The surface this nanobody covers on its target, a bacterial DUF4325 domain-containing protein, joins loops and helices. The loops offer aromatic rings and exposed backbone, while the helices mix hydrophobic, polar and charged side chains. All structures and outcomes here are predictions, with no binding measurements behind them.

Target sequence: MEKIEISVLKHFSPTPGPRYIHEGKFSGELFRQTVLYPKVSEAIEKNIPFEVNLDKTAGYGTSFLEESFGGLIRIHKLSYDKILSLMTLISKEEDYLIDDVNEYLNDANEESKK

Starting nanobody: AVQLQASGGGFVQPGGSLRLSCAASGFVSSINGMGWFRQAPGKEREFVSAILLKVGITYYADSVKGRFTISRDNSKNTVYLQMNSLRAEDTATYYCAAIKYGPNFDEENFDYWGQGTQVTVSS

Numbering runs sequentially along each chain, not by an antibody scheme. The binder's CDR3 loop makes most of the starting contacts. Its Y101 lies against target P38 and K39 and hydrogen-bonds to E42, its G102 pairs backbones with target T34, and its P103 rests on target F12 and F26. Binder N104 and N109 hydrogen-bond to the backbone around target K10, while I57 in CDR2 meets target L30. Each trial edits the template, meaning the best design so far, and is compared with it.

## Trial 1: P103L

Q: What happens when P103L puts leucine in the middle of CDR3?

A: Predicted binding is sharply reduced. Proline sits against target F12 and F26, whereas the leucine variant has no reliable pose. Both side chains are hydrophobic, so leucine's longer reach may be the problem.

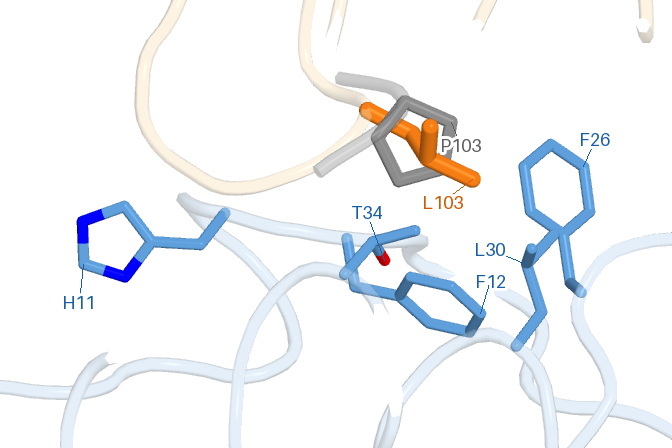
P103L, with the old side chain gray, the new one orange, and target residues including F12, F26 and L30 blue. Only one of the repeated predictions is pictured each time, with dashes for its possible hydrogen bonds; some don't hold up in repeat predictions, and the text doesn't count them.

## Trial 2: Y101N

Q: How does Y101N, a smaller polar residue in CDR3, fare?

A: The calculation strongly disfavors it and cannot place the binder confidently. Asparagine can form hydrogen bonds, but probably cannot both cover target P38 and K39 and reach E42 as tyrosine does.

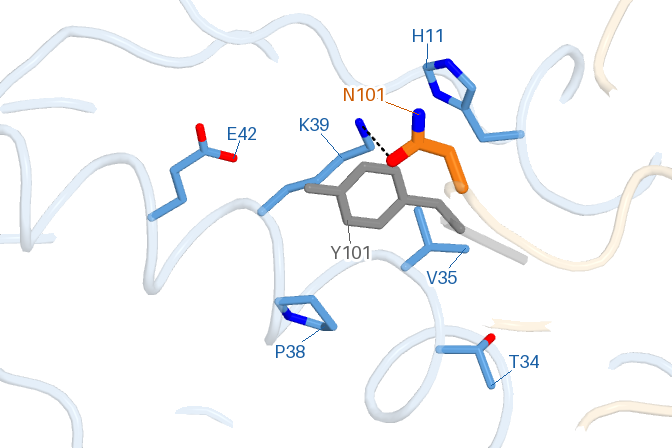
Y101N beside target P38, K39 and E42.

## Trial 3: N109E

Q: What does a negative charge in CDR3, from N109E, do?

A: Predicted binding is reduced. Asparagine hydrogen-bonds to the backbone of target K10, and with glutamate the pose becomes uncertain. Glutamate is longer and lacks the amide's hydrogen-bond donor, either of which could matter.

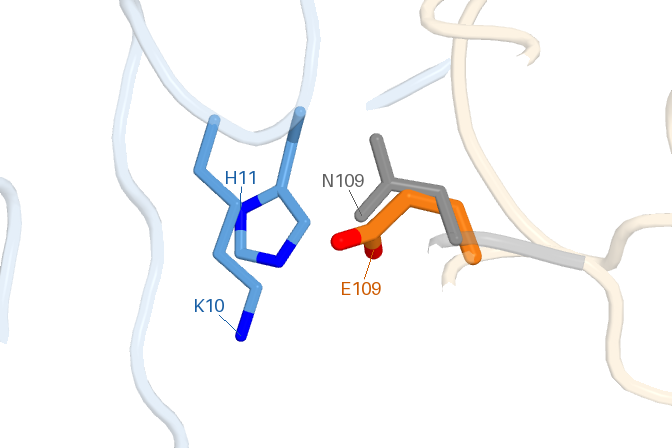
N109E near target K10 and H11.

## Trial 4: K100R

Q: Does K100R, exchanging one positive CDR3 residue for another, matter?

A: Predicted binding is essentially unchanged, so the template keeps lysine. Arginine forms a salt bridge with target E42, where lysine has no lasting contact. Surface salt bridges often gain little because water competes for the charges, which may apply here.

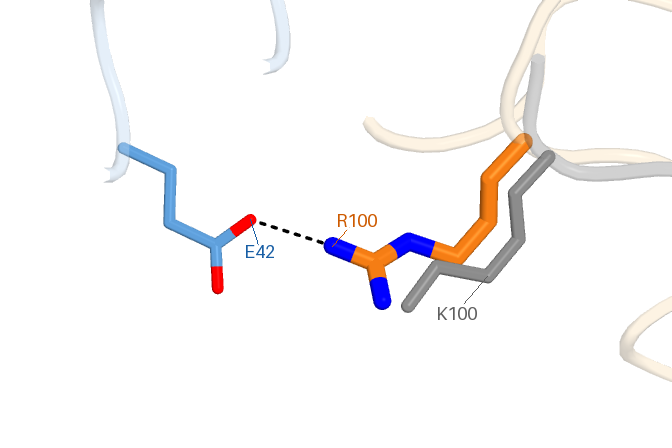
K100R with target E42.

## Trial 5: I99K

Q: What follows when I99K places a charge at the base of CDR3?

A: The edit is disfavored by the calculation. Isoleucine has no stable contact with the target, yet the lysine variant lacks a dependable pose. The contacts do not explain this.

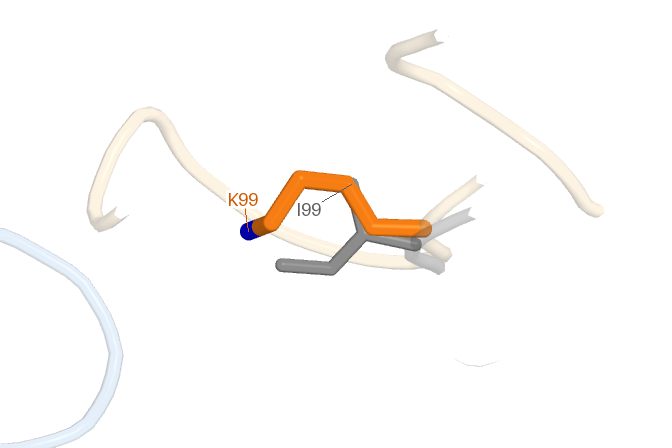
I99K, with no target residue close enough to draw.

## Trial 6: L52M+P103V

Q: How does L52M+P103V, editing CDR2 and CDR3 together, compare?

A: Predicted binding is improved, and both edits enter the template. V103 keeps proline's packing on target F12 and F26, adds L30, and forms a backbone hydrogen bond with target H11, plausibly through the NH that proline lacks. M52 only grazes target T34, where leucine grazes both L30 and T34. Binder I57 and T58 also gain contacts with target K25. Neither edit can be credited alone.

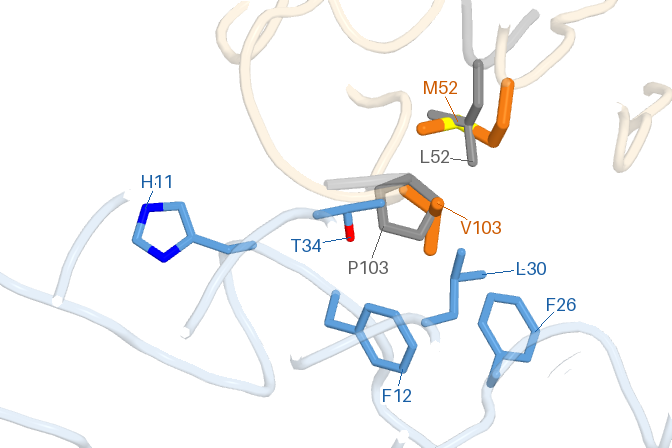
L52M+P103V among target H11, F12, F26, L30 and T34.

## Trial 7: Y101N+V103G

Q: What comes of shrinking two CDR3 residues with Y101N+V103G?

A: Predicted binding is greatly reduced, and no trustworthy pose emerges. The edits remove the ring covering target P38 and K39 and the side chain meeting target F12, F26 and L30. Y101N is already damaging alone, so glycine's share is unclear.

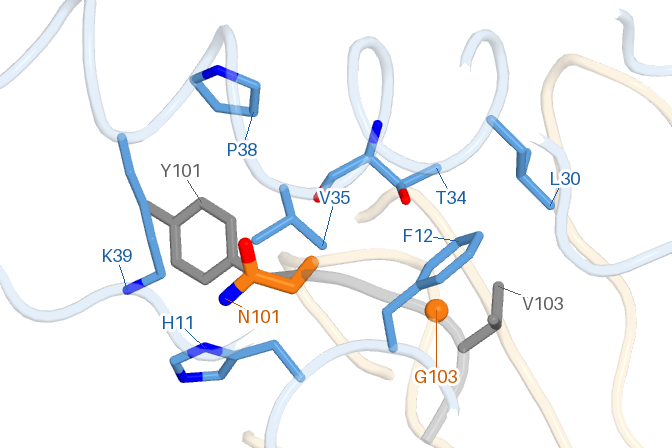
Y101N+V103G laid onto the earlier design's pose, near target F12, L30, P38 and K39.

## Trial 8: V55L

Q: How does lengthening a CDR2 side chain with V55L play out?

A: The calculation favors it, and L55 is carried forward. Valine only skims target I21, L30 and Q33, while leucine packs against I21, suggesting that the extra carbon closes a hydrophobic gap. Binder Y101 also regains its hydrogen bond to target E42, while binder I57 and T58 let go of target K25.

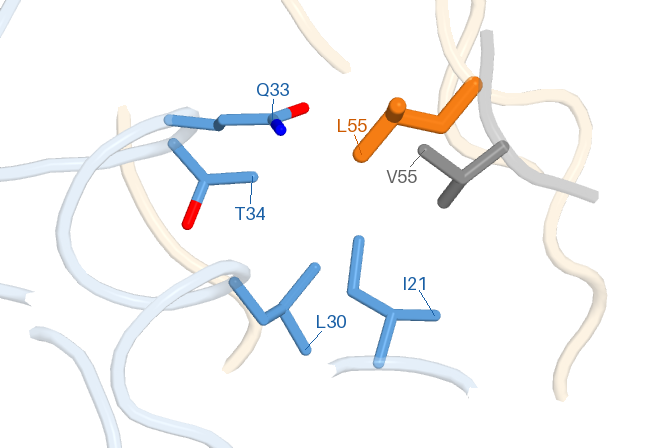
V55L with target I21, L30, Q33 and T34.

## Trial 9: V103M

Q: What does the flexible methionine of V103M do in CDR3?

A: It is heavily disfavored by the calculation. Valine fits against target F12, F26 and L30 while bonding to the H11 backbone, but methionine leaves the binder's placement unresolved. Together with P103L, this suggests limited room.

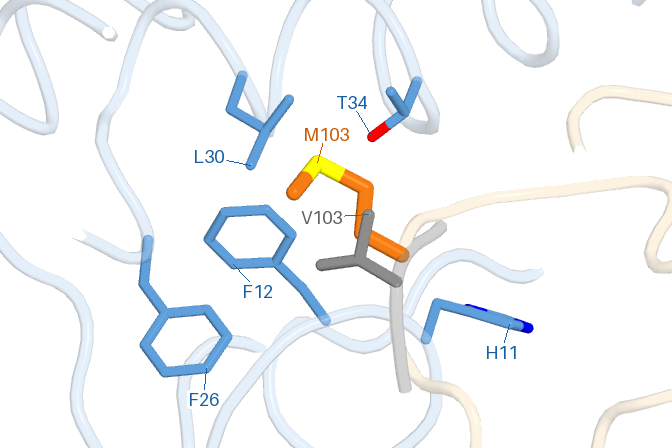
V103M laid onto the earlier design's pose, beside target H11, F12, F26 and L30.

## Trial 10: G102T

Q: What if G102T gives this CDR3 glycine a side chain?

A: Predicted binding is much reduced, with no convincing pose. Glycine hydrogen-bonds backbone to backbone with target T34. Branched threonine may obstruct that close approach or resist the loop's turn.

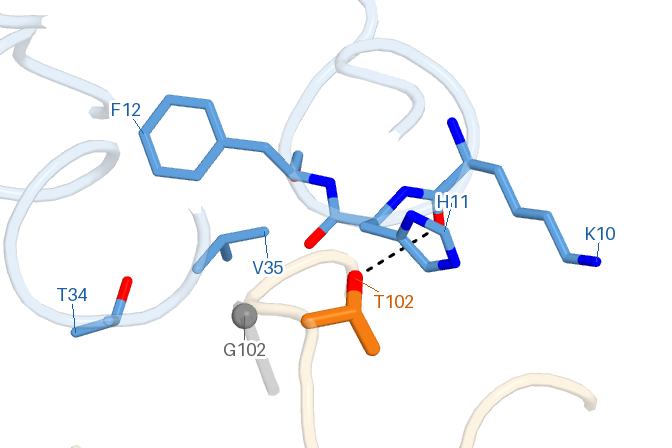
G102T near target H11, F12, T34 and V35.

## Trial 11: Y59V

Q: How does Y59V, replacing a CDR2 ring with a small branch, fare?

A: The calculation strongly disfavors it. Tyrosine merely brushes target L30, and valine makes no consistent contact. Elsewhere, binder Y101 loses its bond to target E42, binder V103 trades target F26 and L30 for T34, and binder M52 gains target L30. Tyrosine may therefore help position the binding loops.

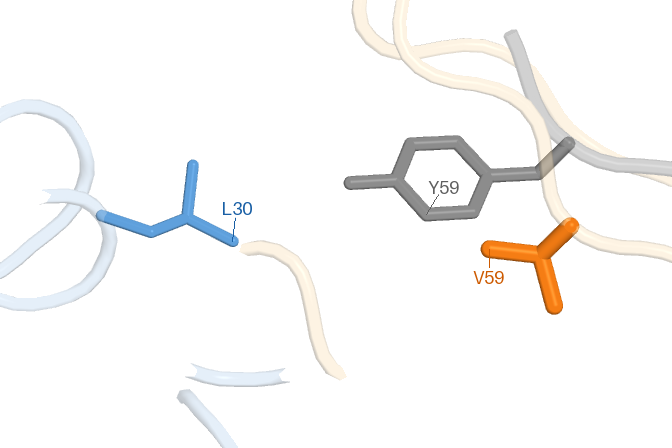
Y59V with target L30.

## Trial 12: Y101M

Q: Can methionine stand in for the CDR3 tyrosine in Y101M?

A: Predicted binding is severely reduced, and the pose is uncertain. Methionine offers neither a flat ring for target P38 and K39 nor a hydroxyl for E42, so hydrophobic bulk alone seems insufficient.

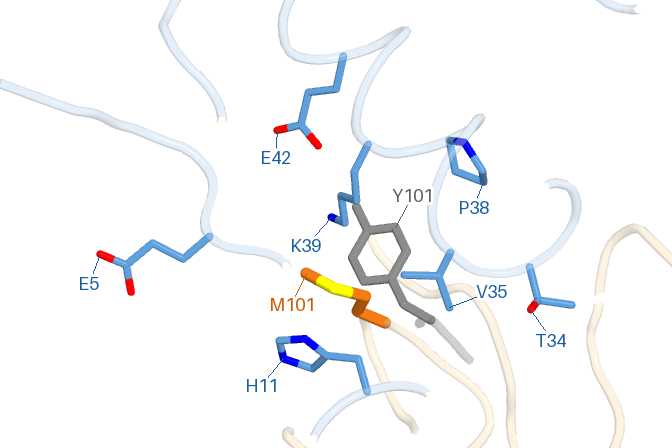
Y101M near target V35, P38, K39 and E42.

## Trial 13: N32G

Q: What results when N32G removes a CDR1 side chain?

A: Predicted binding is improved, and G32 joins the template. Asparagine lightly touches target T34, while glycine has no persistent contact. The contacts leave the gain unexplained, though glycine might let neighboring loops settle more easily.

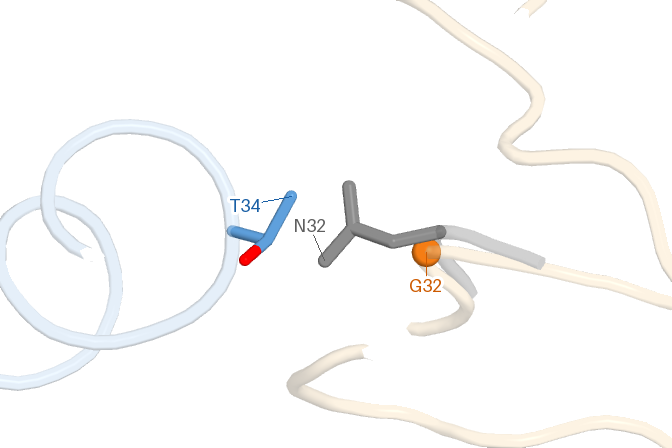
N32G with target T34.

## Trial 14: N104A

Q: What is the effect of trimming a CDR3 amide with N104A?

A: Predicted binding is greatly reduced. Asparagine hydrogen-bonds to the backbone of target L9 and K10 and nestles against K10, H11 and F12, which alanine hardly reaches. Binder V103 also loses its backbone bond to target H11, suggesting that the amide anchors this whole stretch.

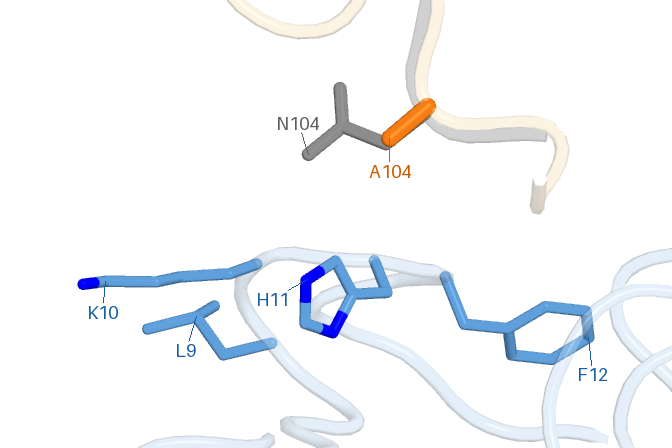
N104A beside target L9, K10, H11 and F12.

## Trial 15: Y59E

Q: How does an acidic residue in CDR2, from Y59E, compare?

A: It is strongly disfavored by the calculation, which finds no settled pose. Losing tyrosine's faint contact with target L30 seems too little to explain this. As with valine, the ring's structural support may be missed.

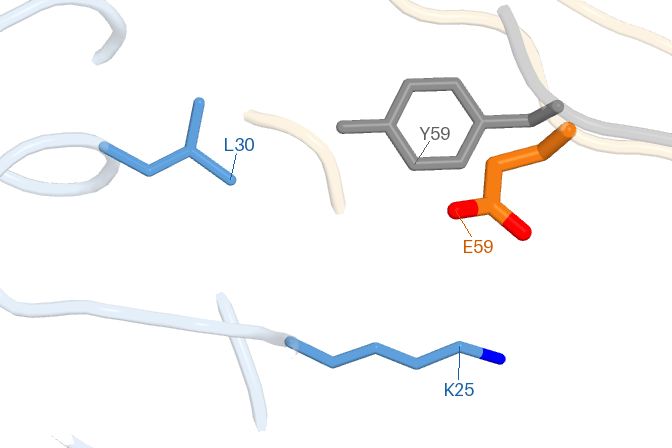
Y59E near target K25 and L30.

## Trial 16: Y101K

Q: What does Y101K, bringing a long positive side chain to CDR3, do?

A: Predicted binding is sharply reduced, and the binder cannot be reliably placed. Lysine could in principle pair with target E42, but it gives up tyrosine's ring against target P38 and K39, and may repel the latter.

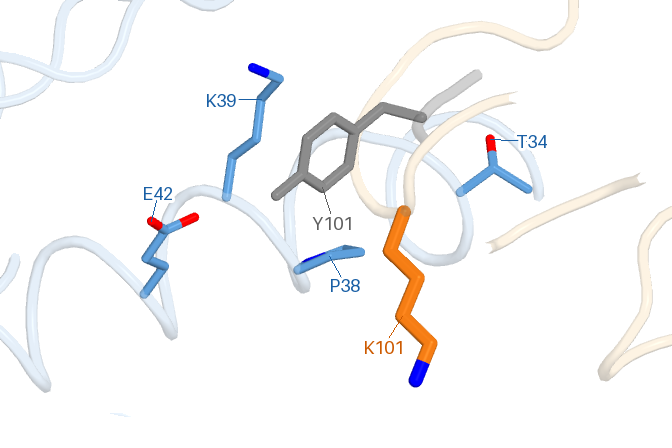
Y101K laid onto the earlier design's pose, with target P38, K39 and E42.

## Trial 17: Y101L

Q: And Y101L, with a branched, uncharged residue at that position?

A: The calculation disfavors it by a wide margin and yields no clear pose. Leucine probably matches target P38 and K39 less well than a ring, and its side chain cannot hydrogen-bond to E42.

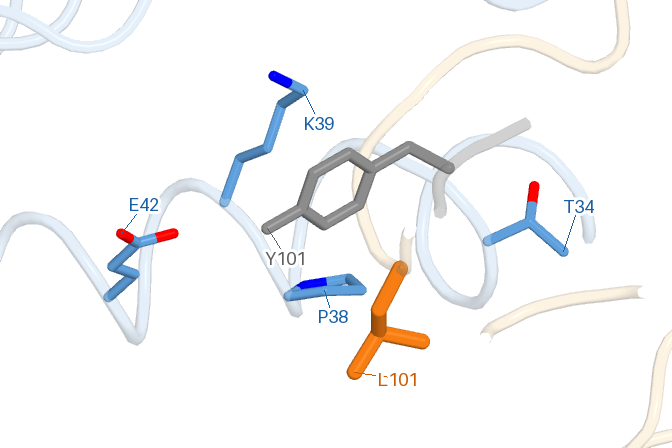
Y101L laid onto the earlier design's pose, with target P38, K39 and E42.

## Trial 18: I99K

Q: How does I99K behave in the present template's CDR3?

A: Predicted binding is greatly reduced. Neither residue holds a contact with the target, so the cause is presumably indirect. Isoleucine may brace the loop's base in a way that charged lysine cannot.

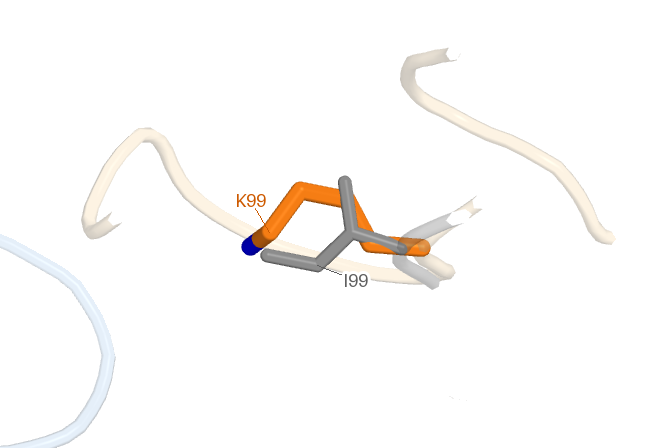
I99K, with no target residue near enough to show.

## Trial 19: Y101F

Q: What happens when Y101F keeps the CDR3 ring but drops its hydroxyl?

A: Predicted binding is strongly reduced. Phenylalanine packs against target H11, V35 and K39, giving up P38 and the bond to E42. Binder G102 loses its bond to target T34, and binder I57 and V103 leave target I21 and F26, respectively. The hydroxyl appears to keep the ring, and the interface around it, aligned.

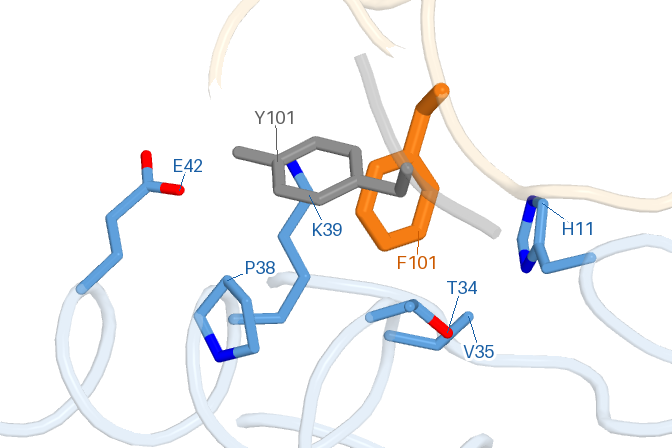
Y101F among target H11, V35, P38, K39 and E42.

## What the predictions favor

The best design carries N32G+L52M+V55L+P103V. Its predicted binding is greatly improved over the start, and its interface is modelled with confidence.

Final sequence: AVQLQASGGGFVQPGGSLRLSCAASGFVSSIGGMGWFRQAPGKEREFVSAIMLKLGITYYADSVKGRFTISRDNSKNTVYLQMNSLRAEDTATYYCAAIKYGVNFDEENFDYWGQGTQVTVSS

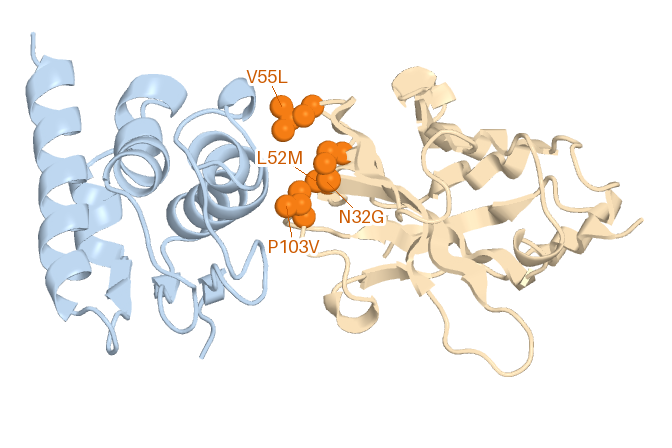
The whole final complex, with the target pale blue, the binder pale orange and side chains that differ from the start as orange spheres.

The predictions favor a binder whose CDR3 combines close packing with hydrogen bonds to the target's backbone. Position 101 needs tyrosine, with its ring on target P38 and K39 and its hydroxyl at E42. Glycine suits 102, beside target T34. Position 103 calls for a compact hydrophobic residue, with valine meeting target F12, F26 and L30 and bonding to the H11 backbone. Asparagines at 104 and 109 hold the backbone around target K10.

CDR2 supplies a hydrophobic flank: in the final model, binder M52, L55 and I57 rest on target T34, Q33 and I21, respectively. Glycine is preferred to asparagine at binder position 32. The calculations argue against longer side chains at 103, threonine at 102, and replacing Y101 or either anchoring asparagine. They also favor keeping binder Y59 and I99, which seem to matter despite having little or no contact with the target.